A minibinder against a Poribacteria Mrr-like domain protein

The starting design was an 84-residue minibinder that set two helices and two strands against its target, the restriction system protein Mrr-like N-terminal domain-containing protein from Poribacteria bacterium.

Target sequence: MNQARLPTKAQLEDKIIEVLLKNRLKNGRDAYMSGPNIGRKIGTYRQPYNTRASDPLSRIHYDILRRLKNEGRVEHSERIGWRLTETEYNGLTLNE

Starting design: MSEKEEEIRQLERRLRYLKRYISDAERAYRSKKENPNAPSFFFVAINGQIIILEDLSAEELKELLKLLRRMLRKLEKELEEAKQ

Predicted complex (target, then binder):
Amino acid sequence: MNQARLPTKAQLEDKIIEVLLKNRLKNGRDAYMSGPNIGRKIGTYRQPYNTRASDPLSRIHYDILRRLKNEGRVEHSERIGWRLTETEYNGLTLNE
Amino acid sequence: MSEKEEEIRQLERRLRYLKRYISDAERAYRSKKENPNAPSFFFVAINGQIIILEDLSAEELKELLKLLRRMLRKLEKELEEAKQ
């Protein structure tokens, strides 16, 4: 039986990047994901404390997303959502 | 910036991510040898797929590391050739 551990900020960041990468691979270069949907995805399998708006961890992904945006790793489109920048995608993906 | 310099920067960026992937897979491997149910939040993106390290057994992580290390040698060679 596995016990849940509290994720670090770095682990949450990696999960956000993974979620956006999955979205890009499934739905194409132009696909975005909304902030609320990102929050649900990072909490739906391994992060039980990300359940409701009143939970402090349910909002932490916005702070991480803003930092990632300032670093040029993600980009935001008003009223649509978030995606990886092309630079971040190209650095993350490997081909044999 | 020249086309050559941009190529070198792109290769260096990919090398940094690959080295991080190897480090993460090494940590996951050590943890899985001690506890087959050890959690991990790390992933590797390769050939259009995302591999979740938590889902891999210690044996599968060992095989993944062999692949990643082979890719490291290839990428290091490509970077060396680009700098010539």

The binder's first helix lay along target residues T87 to L94. Binder A45 and N47 made backbone hydrogen bonds with target L94, and the second helix met the target's last residue, E96. The strands also covered the target helix bearing E18, L21, K22 and L25. All structures and effects on binding here were computed, so they are plausible estimates rather than measurements.

The first mutant, L18→Y, was predicted to be very harmful. In the binder's first helix, leucine had rested against target L94; with tyrosine, the complex could not be modelled reliably. The larger ring probably did not fit there.

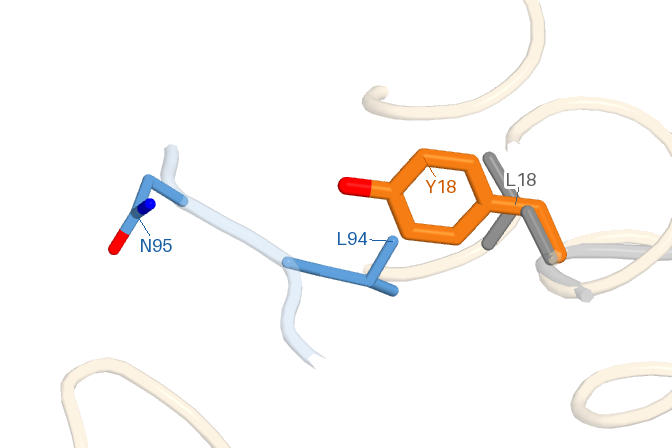
L18→Y overlaid on the earlier pose near target L94 and N95, with the old side chain gray, the new one orange and target residues blue. Each close-up shows one of several predicted models, with close polar atoms joined by dashes; the discussion ignores those that don't recur across predictions.

Together, Y17→F and E54→P were predicted to do great harm, leaving no dependable binding arrangement. Binder Y17 had touched target E88, G91 and L92 and hydrogen-bonded to E88, while binder E54 had no lasting contact. Either the missing hydroxyl or a proline-stiffened loop could have been responsible.

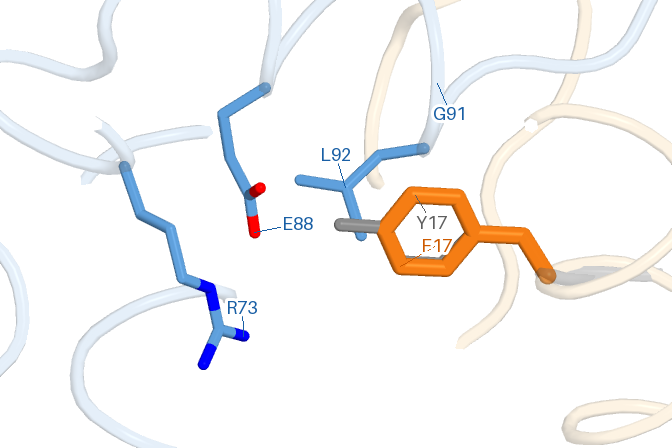
Y17→F overlaid on the earlier pose beside target R73, E88, G91 and L92.

The pair R13→K and I50→A was also predicted to be very harmful. Binder R13 had lain against target T87 and G91, and I50, on the second strand, against target L21, K22 and L25. The mutant's placement was uncertain, perhaps because alanine covered too little of that helix, though neither edit was tested alone.

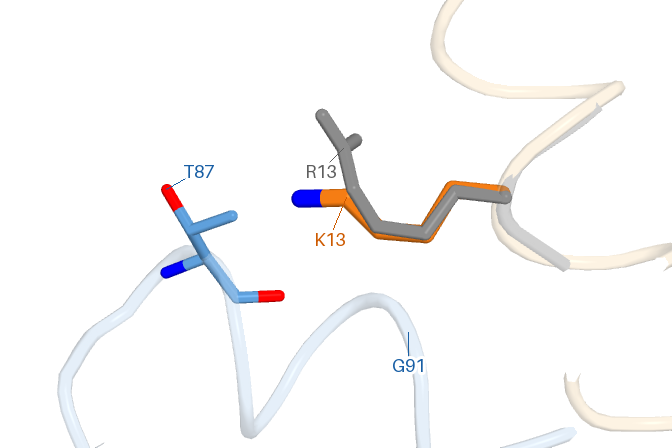
R13→K overlaid on the earlier pose near target T87 and G91.

I52→D with E54→D was predicted to be harmless, bringing no real change. Binder position 52 gave up its contact with target E18, and position 54 still had no steady partner. Binder F43 gained target L21 while binder I46 lost target L94, so the shifts may have balanced out.

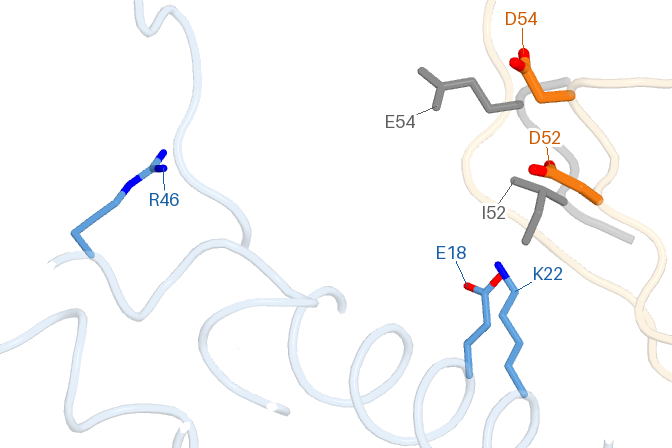
I52→D and E54→D with target E18, K22 and R46.

On its own, N47→D was predicted to be severely harmful. This binder loop residue had hydrogen-bonded to target L94 and E96, and the mutant had no convincing placement. A negative charge beside the acidic E96 may have been more than the interface, as it then stood, could absorb.

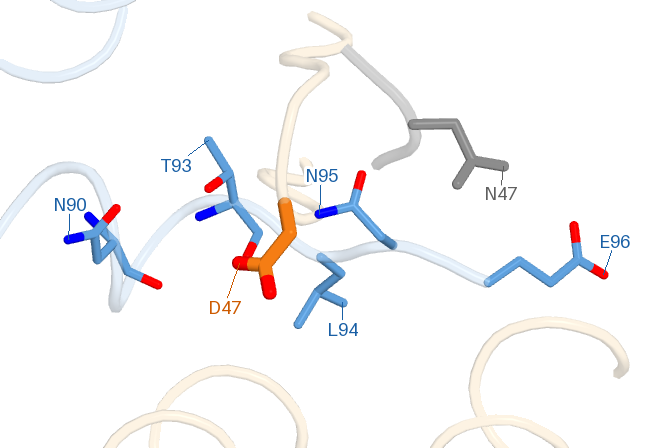
N47→D overlaid on the earlier pose near target T93, L94, N95 and E96.

R13→H and D55→S were predicted to be neutral together, so the starting design remained the running best. Histidine kept the contacts with target T87 and G91 and added hydrogen bonds to target E88 and the T87 backbone. Binder position 55 had no lasting partner either way. The new bonds may only have replaced bonds to water.

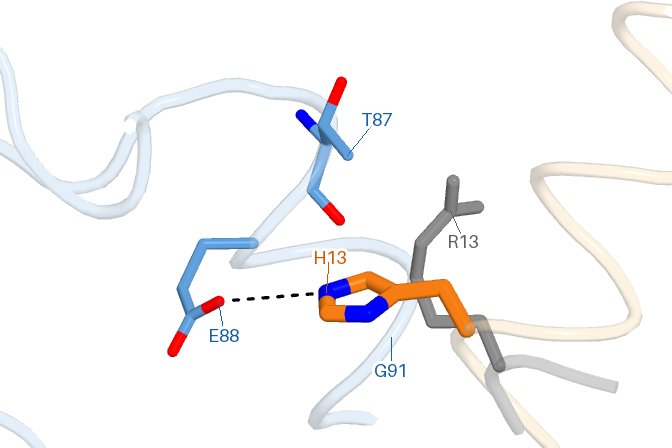
R13→H beside target T87, E88 and G91.

I50→V and M71→I were jointly predicted to be helpful, and this mutant became the running best. Valine kept target L21 and K22 but no longer reached L25. In the binder's second helix, methionine had touched target L94 and E96, whereas isoleucine only grazed L94. Binder R20 also lost its salt bridge to target D14. These losses did not explain the gain.

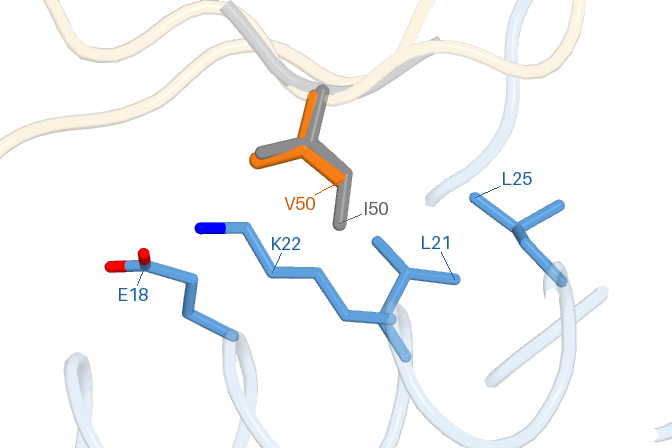
I50→V beside target E18, L21, K22 and L25.

For A45→H with V50→P, the prediction was of great harm, with no trustworthy complex. Binder A45 had sat against target T93 while pairing with the L94 backbone, and binder V50 had covered target L21 and K22. Proline lacks a backbone hydrogen-bond donor and may have disrupted the second strand, or histidine may have crowded the first.

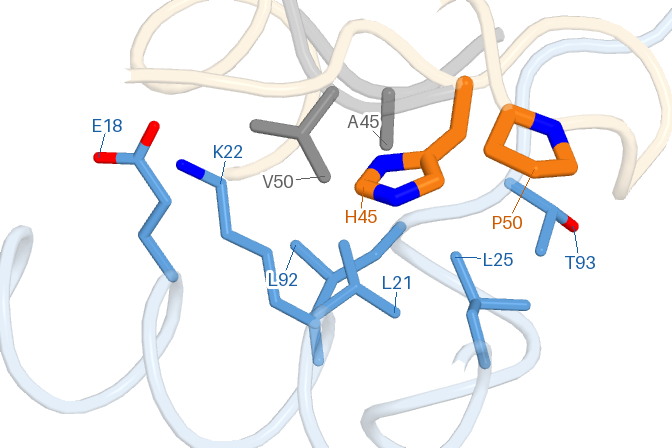
A45→H and V50→P near target L21, K22, L92 and T93.

I52→E was predicted to be helpful and was carried forward. On the binder's second strand, isoleucine had leaned on target E18. Glutamate formed a salt bridge with target K22, apparently outweighing the like charge of nearby E18, and binder R20 regained its bridge to target D14. The aspartate tried earlier was one carbon shorter and may have been unable to reach K22.

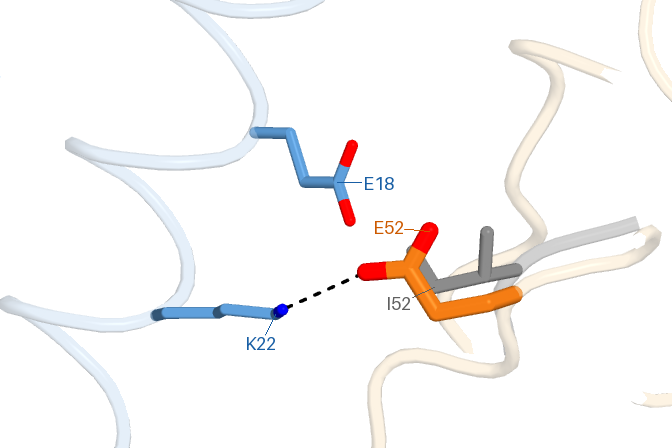
I52→E with target E18 and K22.

Combining F41→Y with L67→E was predicted to be harmful. The ring at binder loop position 41 shifted from target M1 to Q11. In the second helix, binder L67 had rested against target E96, and glutamate now put a like charge beside it. Repulsion was a plausible cause, although the edits were not separated.

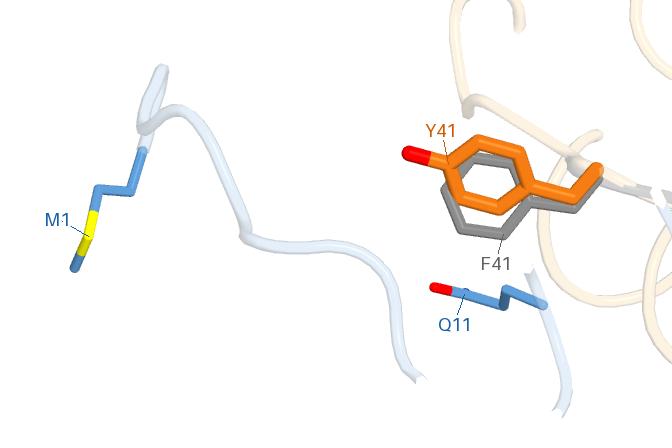
F41→Y with target M1 and Q11.

The mutant carrying Q10→M and F41→D was predicted to bind about as well as the running best and was not kept. Binder Q10 had only brushed target T87, N90 and G91, whereas methionine settled against T87 and N90. Binder position 41 lost target M1 and merely skimmed Q11 and E18, so a gain at one edge may have offset a loss at another.

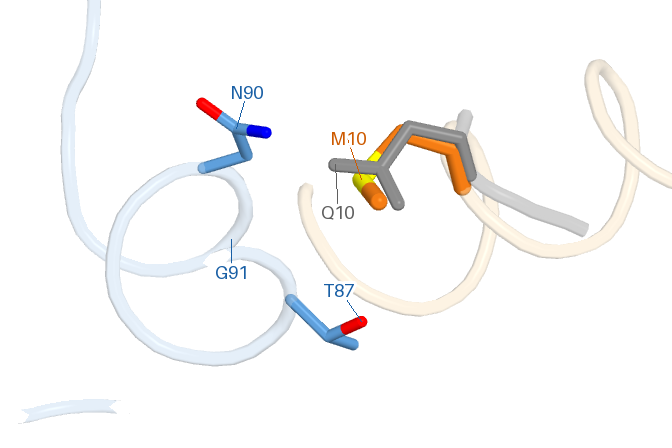
Q10→M near target T87, N90 and G91.

R14→K with L18→A was predicted to be helpful, and both first-helix edits entered the running best. Lysine retained arginine's contact with target G91 and its hydrogen bond to the N90 backbone, while adding a bond to the T93 backbone and contact with L94. Alanine scarcely reached target L94, which leucine had lain against. Binder I71 now met L94 too, and binder N47 gained a hydrogen bond to target E96. The smaller residue may have let its neighbours close around L94, but neither edit could be credited alone.

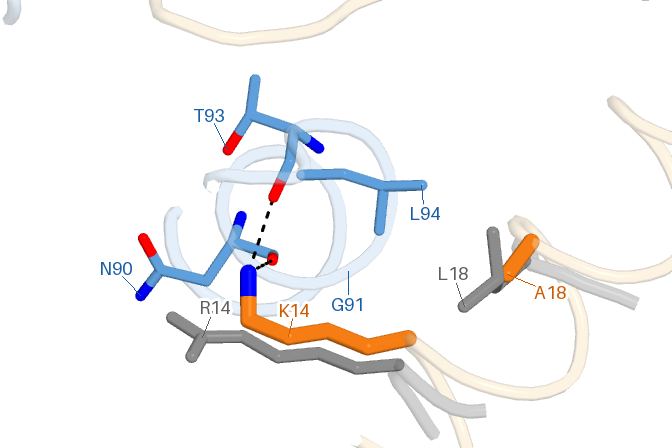
R14→K and L18→A with target N90, G91, T93 and L94.

Y17→V and A45→M were predicted to be very harmful as a pair. Binder Y17 had hydrogen-bonded to target R73 and E88 and covered E88, G91 and L92; valine touched only L94. Methionine kept alanine's contacts and added target L21 and L92. Among other shifts, binder R13, I46 and V50 each lost a contact, and binder D24 came near the like charge of target D14, suggesting that the binder had been reseated less favorably.

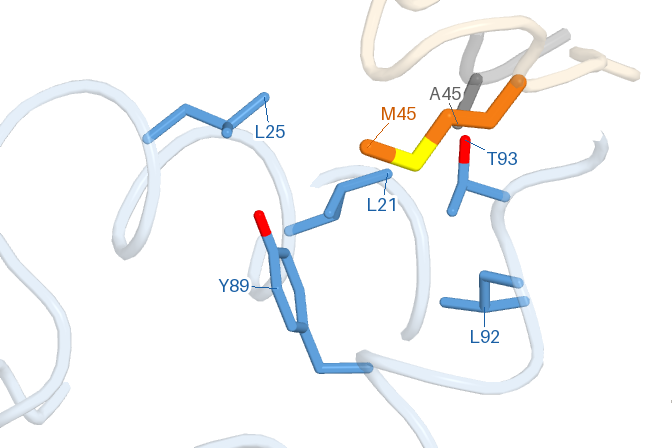
A45→M among target L21, L25, Y89, L92 and T93.

Q49→K was predicted to be harmless and left the running best in place. Neither side chain at this position on the binder's second strand held a contact with the target, which probably explained the indifference.

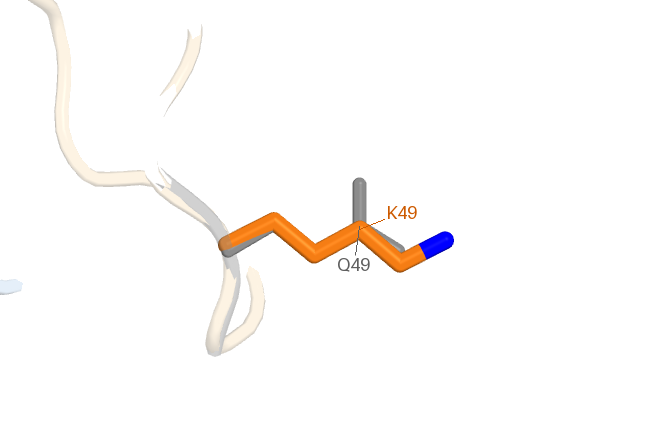
Q49→K, with no target residue close enough to be drawn.

With F41→D and N47→D, predicted binding was essentially unchanged, and neither edit was kept. Binder position 41 loosened its contact with target Q11, and binder I46 lost target L94. Binder D47 still bonded to the backbones of target L94 and E96, but traded asparagine's other hydrogen bond to E96 for a close like charge. The contrast with N47→D in the starting design suggested that its cost depended on the surrounding sequence.

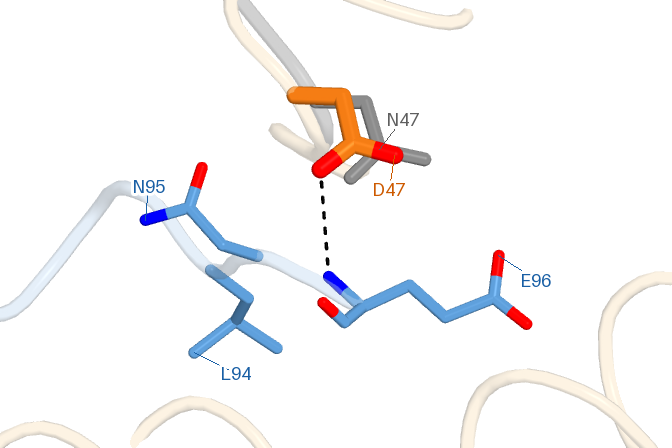
N47→D beside target L94, N95 and E96.

Y17→T with P39→K was predicted to be harmless and was not adopted. Threonine gave up tyrosine's bonds to target R73 and E88, but bonded to the G91 backbone and touched L92 and L94. Binder loop position 39 lost target M1, binder K14 lost target G91, and binder K74 gained a bond to the target E96 backbone. Threonine's hydroxyl, absent from valine and phenylalanine, may have mattered, though each came with a different second edit.

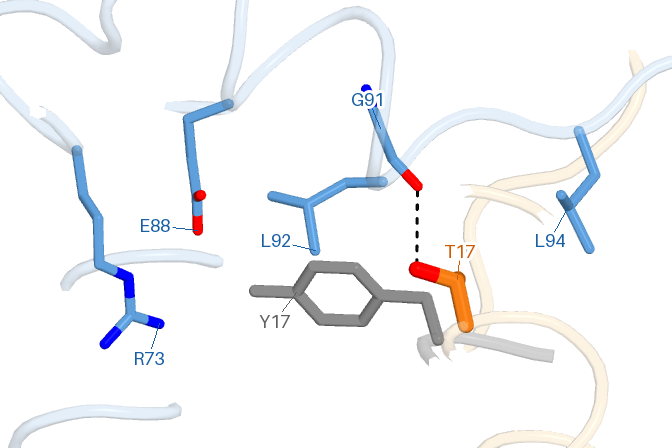
Y17→T with target R73, E88, G91, L92 and L94.

The overall best design carried R14→K, L18→A, I50→V, I52→E and M71→I. It was predicted to bind far better than the starting design, with a confidently modelled interface.

Final design: MSEKEEEIRQLERKLRYAKRYISDAERAYRSKKENPNAPSFFFVAINGQVIELEDLSAEELKELLKLLRRILRKLEKELEEAKQ

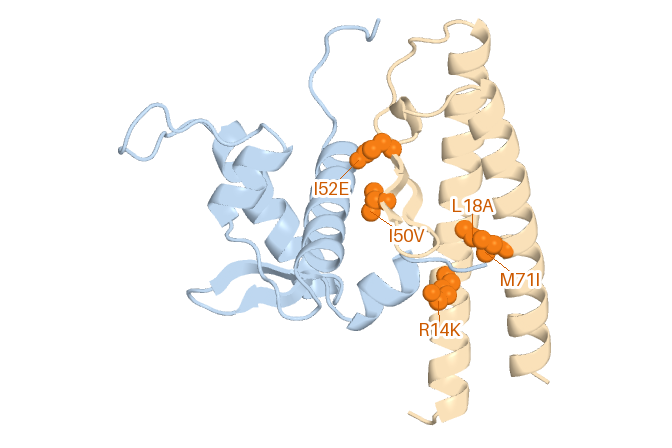
The whole final complex, with the target pale blue, the binder pale orange and side chains that differ from the start as orange spheres.

The predictions favored a binder that held the target's tail through backbone hydrogen bonds from binder A45 and N47, and surrounded target L94 with binder K14, Y21, I46 and I71. They favored a small residue at binder position 18 alongside lysine at 14, and possibly a hydroxyl at 17. Against the target's L21 and K22 helix, they favored a branched hydrophobic residue at binder position 50 and glutamate at 52. Binder R20 and R70 supplied positive partners for target D14 and E96.

The predictions argued most clearly against a large ring at binder position 18. Acids near target E96, at binder positions 47 or 67, were risky, though aspartate at 47 was tolerated in one setting. Bulky residues at 45, alanine at 50, and proline at 50 or 54 also looked best avoided, on the weaker evidence of paired edits.